A binder for this site has to cover exposed leucine, proline and methionine side chains while also accommodating the lysines beside them. Greasy surfaces want close packing, whereas charges and backbone groups want polar partners. The target is a bacterial thioredoxin-like fold domain-containing protein.

Target sequence: MIIEIVGTPSPKTLLLEKTVEKALKKLKLECRIIKVNDAKIIKEYGIITLPALVIDDHIIFTGRIPMQKELLDILSGRKTAVHGWCCGGHDHDEEDDECCGGGCCK

The starting design, a 78-residue helical minibinder: SREEDVRAIYRIIEEVADVIMDSESSPREKRRILRRFLRILRRYLREFRRRGNRYAVRDTIELIEIIREFIRALRAQA

All structures and binding changes here are computed, and none is measured in the lab. Edited residues always belong to the binder, and each variant is built on the running best and compared with it.

How would Met21→His change engagement with the target? Met21, on the binder's first helix, lies against target Thr19, Lys22, Ala23, Lys26, Gln68 and Leu72, with backbone hydrogen bonds to Lys26 and Gln68.

Predicted engagement weakens sharply. Histidine retains only Thr19 and Gln68, and binder Ile20 shifts its contacts. A short polar ring probably cannot fill the space that flexible methionine does.

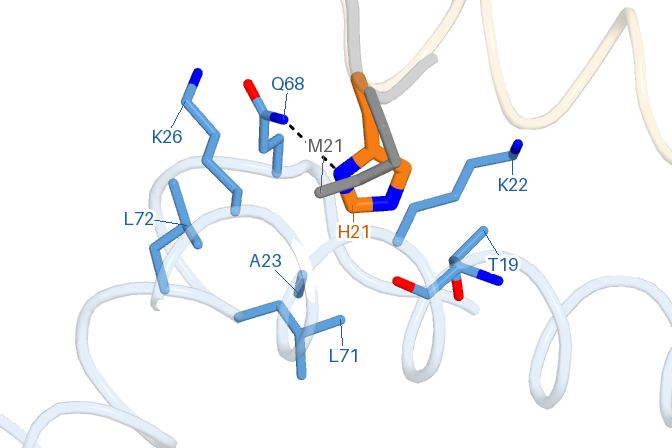
Met21→His near target Thr19, Lys22 and Gln68, with the old side chain gray, the new one orange and target residues blue. Here and below, any dashes link polar atoms that lie close in one sampled model; the text counts only contacts that most of the models share.

Should Glu62→Phe be kept? Glu62, on the third helix, rests on target Pro11 and hydrogen-bonds to the backbone of Lys12.

No; predicted binding falls. Phenylalanine still meets Pro11 but cannot make that bond. The cost may be the lost bond, the rigid ring, or both.

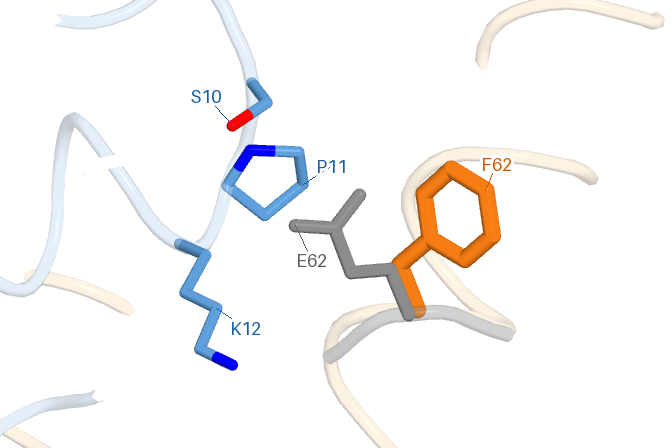
Glu62→Phe beside target Pro11 and Lys12.

Could you tell me whether Tyr10→His + Val16→Lys + Lys30→Leu + Ala73→Glu improves affinity? Tyr10 and Val16 cover target Leu14 and Leu15, while Lys30 and Ala73 graze target Gln68 and Met67.

No, predicted affinity drops steeply, and no reliable bound arrangement emerges. New charges beside hydrophobic residues are plausible culprits, but no edit is isolated.

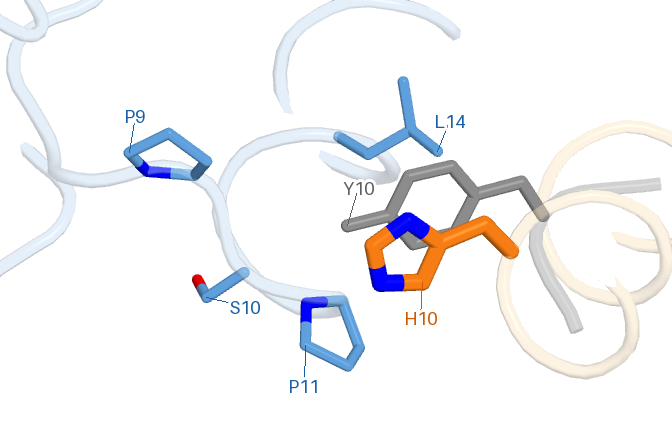
Tyr10→His near target Pro11 and Leu14.

Does Ala17→Ser increase binding, decrease it or leave it unchanged? Ala17 sits on the first helix against target Lys18 and Lys22.

Predicted binding is essentially unchanged, so alanine stays. Serine keeps both contacts and hydrogen-bonds to Lys22. That bond may only repay the cost of taking the hydroxyl out of water.

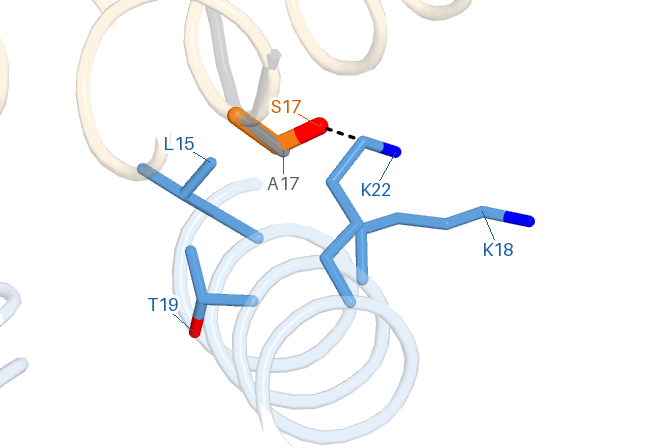
Ala17→Ser beside target Lys18 and Lys22.

Does Lys30→Tyr + Asp59→Tyr + Glu62→Phe + Gln77→Met improve complementarity? Asp59 and Glu62 both meet target Pro11, Glu62 also bonds to Lys12, and Lys30 and Gln77 skim target Gln68 and Met67.

No, modelled binding is far worse, with no dependable placement of the binder. Phe62 is already unfavorable alone, and another ring near Pro11 may add crowding.

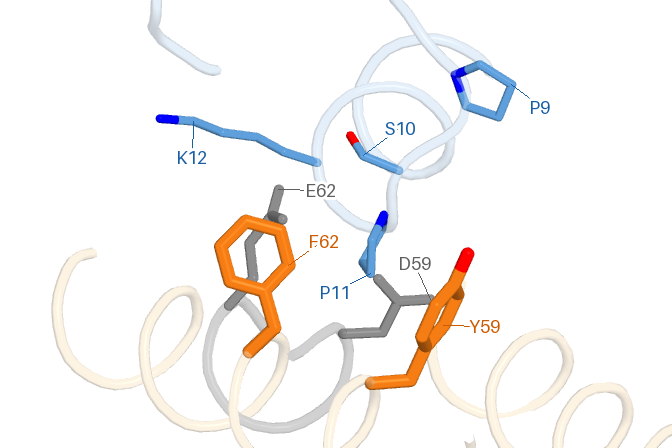
Glu62→Phe + Asp59→Tyr around target Pro11 and Lys12.

What would Met21→Phe + Asp59→Asn + Ile66→Lys + Phe70→Tyr do to engagement? Besides Met21's broad patch, these positions cover target Pro11 (Asp59), Pro11 and Lys12 (Ile66), and Leu15, Ile65 and Met67 (Phe70).

Predicted engagement is much weaker, and the complex is too uncertain to read. Stiffening position 21 and placing a positive charge near target Lys12 could both hurt.

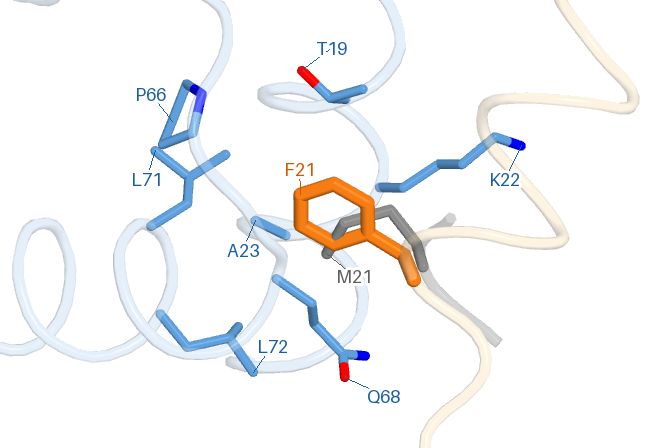
Met21→Phe among target Thr19, Ala23, Gln68 and Leu72.

Should Phe70→Leu go forward? The third-helix ring touches target Leu15, Ile65 and Met67.

Yes; it is predicted to boost binding, and this variant becomes the running best. Leucine touches only Ile65, but binder Glu69 gains a salt bridge to target Lys12. The smaller side chain may let the helix settle better, despite making fewer contacts itself.

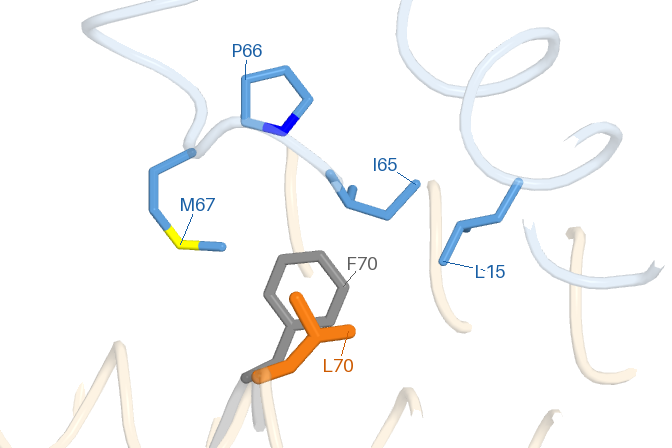
Phe70→Leu near target Leu15, Ile65 and Met67.

Is affinity improved by Asp18→Gln + Ile20→Asn + Met21→Leu + Asp59→Trp? Asp18 pairs with target Lys22, Ile20 covers target Leu15 and Thr19, Met21 holds its patch, and Asp59 meets target Pro11.

No, predicted affinity drops. Asn20 bonds to the target's Pro66 backbone and Trp59 adds Ser10, but Gln18 loses the salt bridge and Leu21 no longer reaches Leu72. Binder Ser23 and Glu62 also lose hydrogen bonds. These losses seem to outweigh the gains.

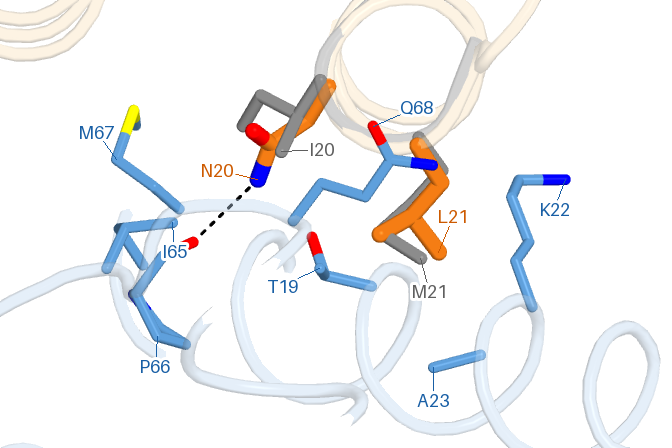
Met21→Leu + Ile20→Asn near target Thr19, Pro66 and Gln68.

How would you classify the effect of Ala17→Met? In the running best, Ala17 touches target Lys18, Thr19 and Lys22.

Predicted binding is decreased. Methionine touches the same residues, but binder Glu14 and Asp18 both lose their salt bridges to Lys22. The longer side chain probably displaces that lysine from its partners.

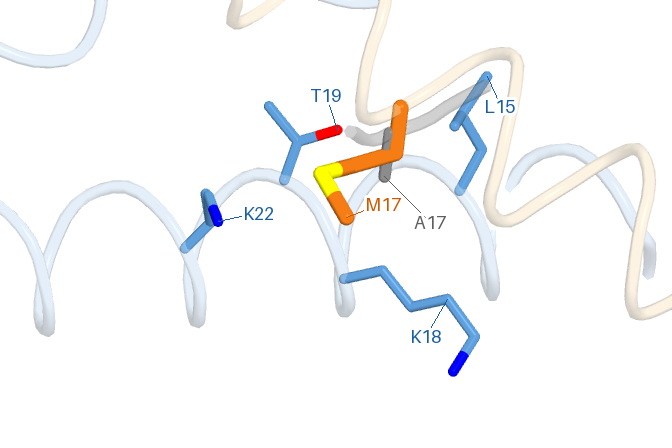
Ala17→Met against target Lys18, Thr19 and Lys22.

Does Ile20→Glu make a better fit? Ile20, late in the first helix, leans on target Leu15 and Thr19.

No, modelled binding worsens. Glu20 makes only a backbone hydrogen bond to target Gln68, while binder Ser23 loses its bond to Gln68 and Glu69 its bridge to Lys12. An unpaired charge is probably costly here.

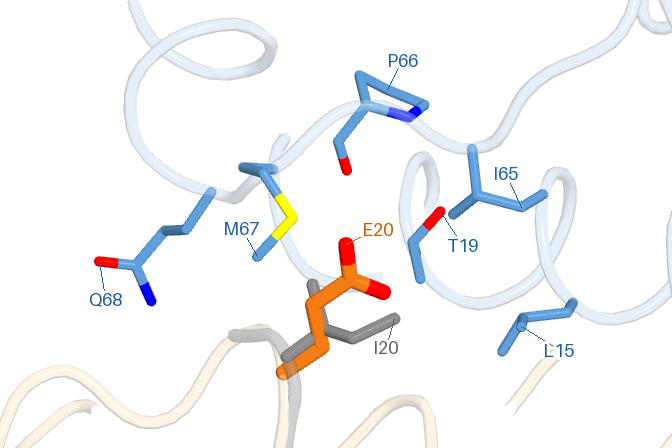
Ile20→Glu near target Leu15, Thr19 and Gln68.

How would Glu14→Gln + Ile20→Val + Met21→Lys + Gln77→Glu alter engagement? Glu14 bridges target Lys18 and Lys22, Ile20 and Met21 share target Thr19 among their contacts, and Gln77 brushes target Met67.

Predicted engagement weakens greatly, leaving no trustworthy complex. Removing an acid and adding a lysine opposite the target's lysines is a likely, though unproven, cause.

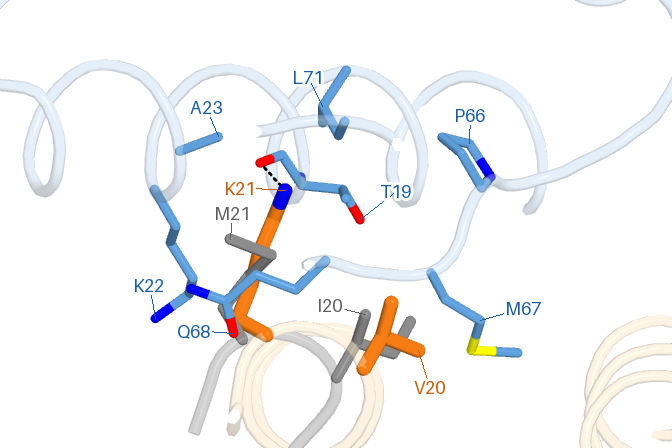
Met21→Lys + Ile20→Val near target Thr19, Lys22 and Gln68.

Should Val16→Leu + Ile20→Gln + Glu62→Met + Leu74→Trp be adopted? Val16 and Ile20 share target Leu15, Ile20 also meets Thr19, Glu62 engages target Pro11 and Lys12, and Leu74 covers target Met67.

It is optional; predicted binding seems unaffected, and the running best stands. Leu16 loosens on Leu15, Gln20's backbone bonds to Gln68, Met62 meets Ser10 and Pro11, and Trp74 keeps Met67. New contacts from binder Asp22 and Leu63 may offset the polar links lost at positions 23, 62 and 69. Glu62's hydrogen bond thus appears dispensable in this combination.

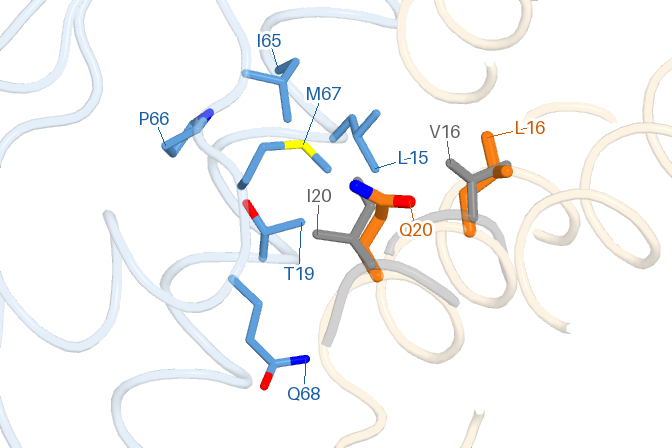
Ile20→Gln + Val16→Leu near target Leu15 and Gln68.

Can you say whether Tyr10→Lys + Ile20→Tyr + Met21→Glu + Gln77→Tyr raises affinity? Tyr10 covers target Leu14, Ile20 and Met21 lie around target Thr19, and Gln77 just reaches target Met67.

No, predicted affinity falls a long way. The new tyrosines both find Met67, but Lys10 hardly reaches Leu14, and Glu21 loses Lys26 and Leu72 despite bonding to the Ala23 backbone. Binder Leu74 also leaves Met67. A charge in methionine's place may be much of the trouble.

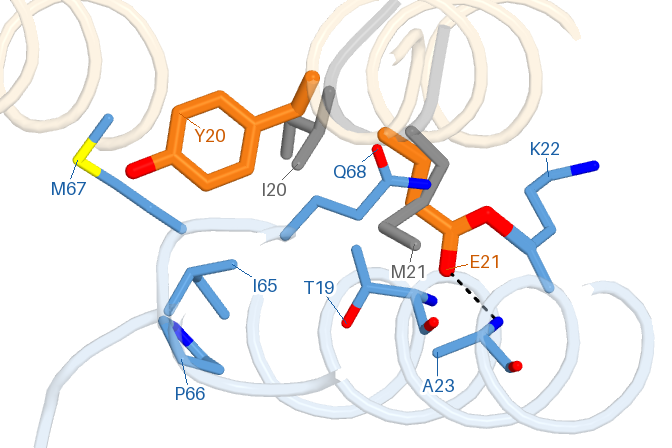
Met21→Glu + Ile20→Tyr near target Ala23, Met67 and Gln68.

Is binding increased, decreased or unchanged by Gln77→Glu? This residue, at the end of the third helix, makes only glancing contact with target Met67.

It is about unchanged in the prediction, and the edit is left behind. Glutamate rests more fully on Met67, and its charge can presumably stay in water at this edge.

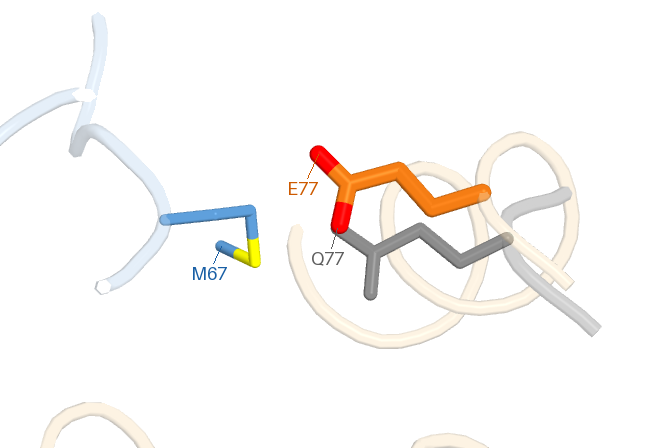
Gln77→Glu beside target Met67.

Does Glu14→Asp + Ala17→Trp + Asp22→Arg + Ile66→Gln improve complementarity? Glu14 and Ala17 engage target Lys18 and Lys22, loop residue Asp22 grazes target Gln68, and Ile66 covers target Pro11 and Lys12.

No, modelled binding is far worse, and no convincing complex forms. Tryptophan may crowd a position where even methionine is unfavorable, though the other edits could contribute.

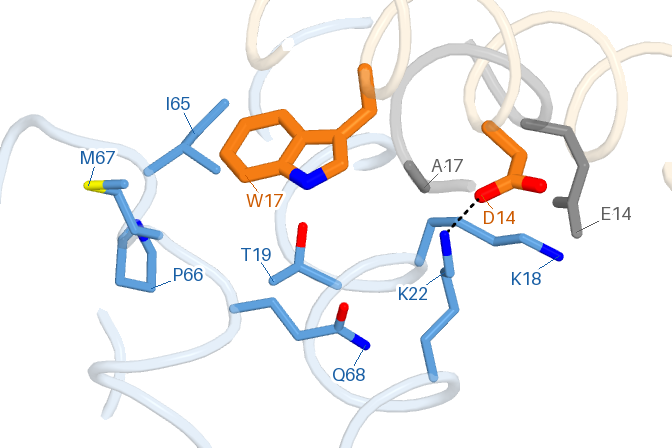
Ala17→Trp + Glu14→Asp near target Lys18 and Lys22.

How would Ile9→Leu + Ile20→Asn + Gln77→Met + Ala78→Gln change engagement? Ile9 and Ala78 have no consistent target contact, Ile20 covers target Leu15 and Thr19, and Gln77 skims target Met67.

Predicted engagement strengthens, and all four edits enter the running best. Asn20 hydrogen-bonds to the target's Pro66 backbone and Met77 settles on Met67, while Leu9 and Gln78 still lack steady contact. Either new interaction could help, but neither is isolated, and Asn20 also appears in an earlier, weaker variant.

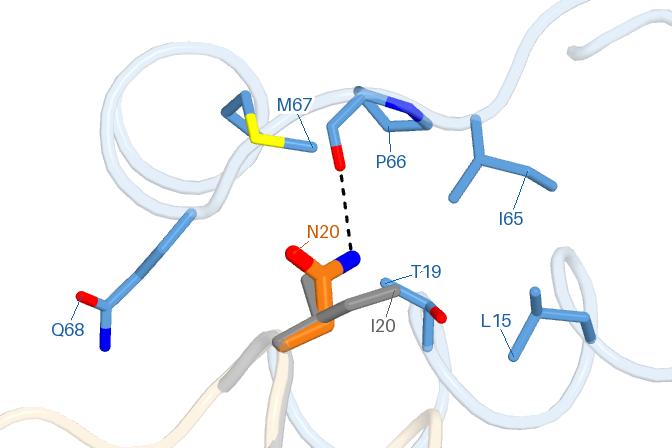
Ile20→Asn near target Leu15, Thr19 and Pro66.

Should Glu14→Lys + Ala17→Val + Ile66→Met + Ala73→Leu be carried forward? Glu14 and Ala17 engage target Lys18 and Lys22, Ile66 covers target Pro11 and Lys12, and Ala73 touches target Met67.

No; it is predicted to undermine binding severely. Lys14 loses both salt bridges, Val17 adds Leu15, Met66 trades Pro11 for Leu15 and Ile65, and Leu73 keeps Met67. Binder Met21 also slips off target Leu72. Charge repulsion and extra bulk may together unseat the helices.

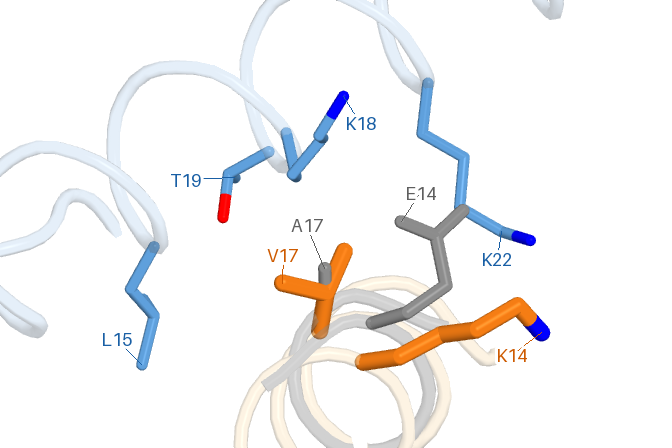
Ala17→Val + Glu14→Lys near target Leu15, Lys18 and Lys22.

Would you tell me whether Tyr10→Arg improves affinity? Tyr10, on the first helix, lies over target Leu14.

No, predicted affinity is about steady, so tyrosine stays. Arginine keeps the contact, probably through the hydrocarbon part of its side chain.

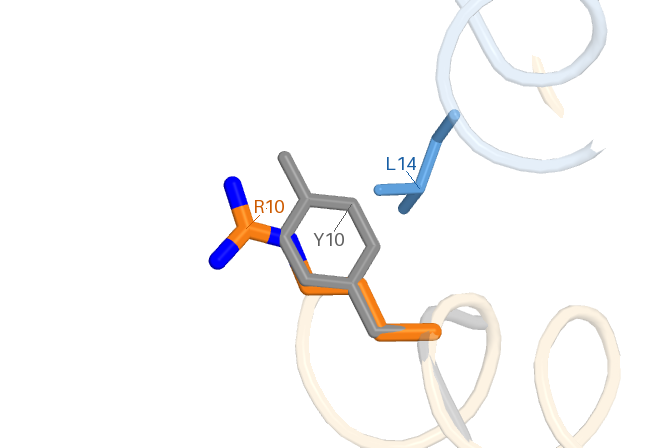
Tyr10→Arg beside target Leu14.

The best design overall carries Ile9→Leu + Ile20→Asn + Phe70→Leu + Gln77→Met + Ala78→Gln. It is predicted to bind far better than the start, with a confidently modelled interface.

Final sequence: SREEDVRALYRIIEEVADVNMDSESSPREKRRILRRFLRILRRYLREFRRRGNRYAVRDTIELIEIIRELIRALRAMQ

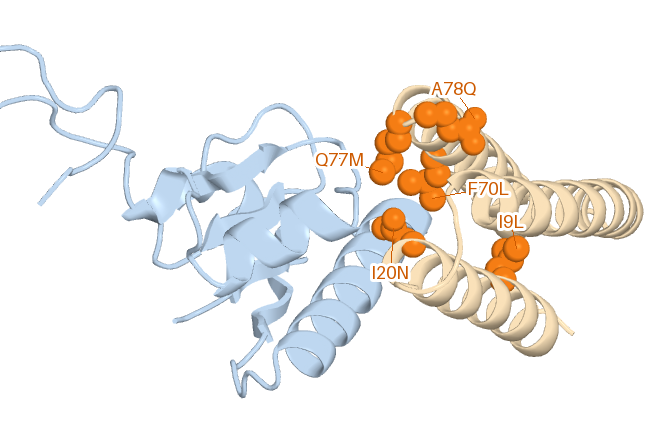
The final complex, with the target pale blue, the binder pale orange and side chains that differ from the start as orange spheres.

Against this target, the predictions favor methionine at binder position 21, reaching from target Thr19 to Leu72, and a small residue at 17, flanked by acids at 14 and 18 that pair with target Lys18 and Lys22. Binder Ile13, Val16 and Ile66 cover the target's hydrophobic stretch from Pro11 to Leu15, while Glu62 and Glu69 engage target Lys12. Leucine is favored over phenylalanine at 70. Asn20 against the target's Pro66 backbone and Met77 on target Met67 are supported only as part of a group, and positions 10 and 77 each tolerate a charged substitute. The predictions argue against histidine at 21, bulk at 17, glutamate at 20, phenylalanine at 62 and, less certainly, positive charges facing the target's lysines.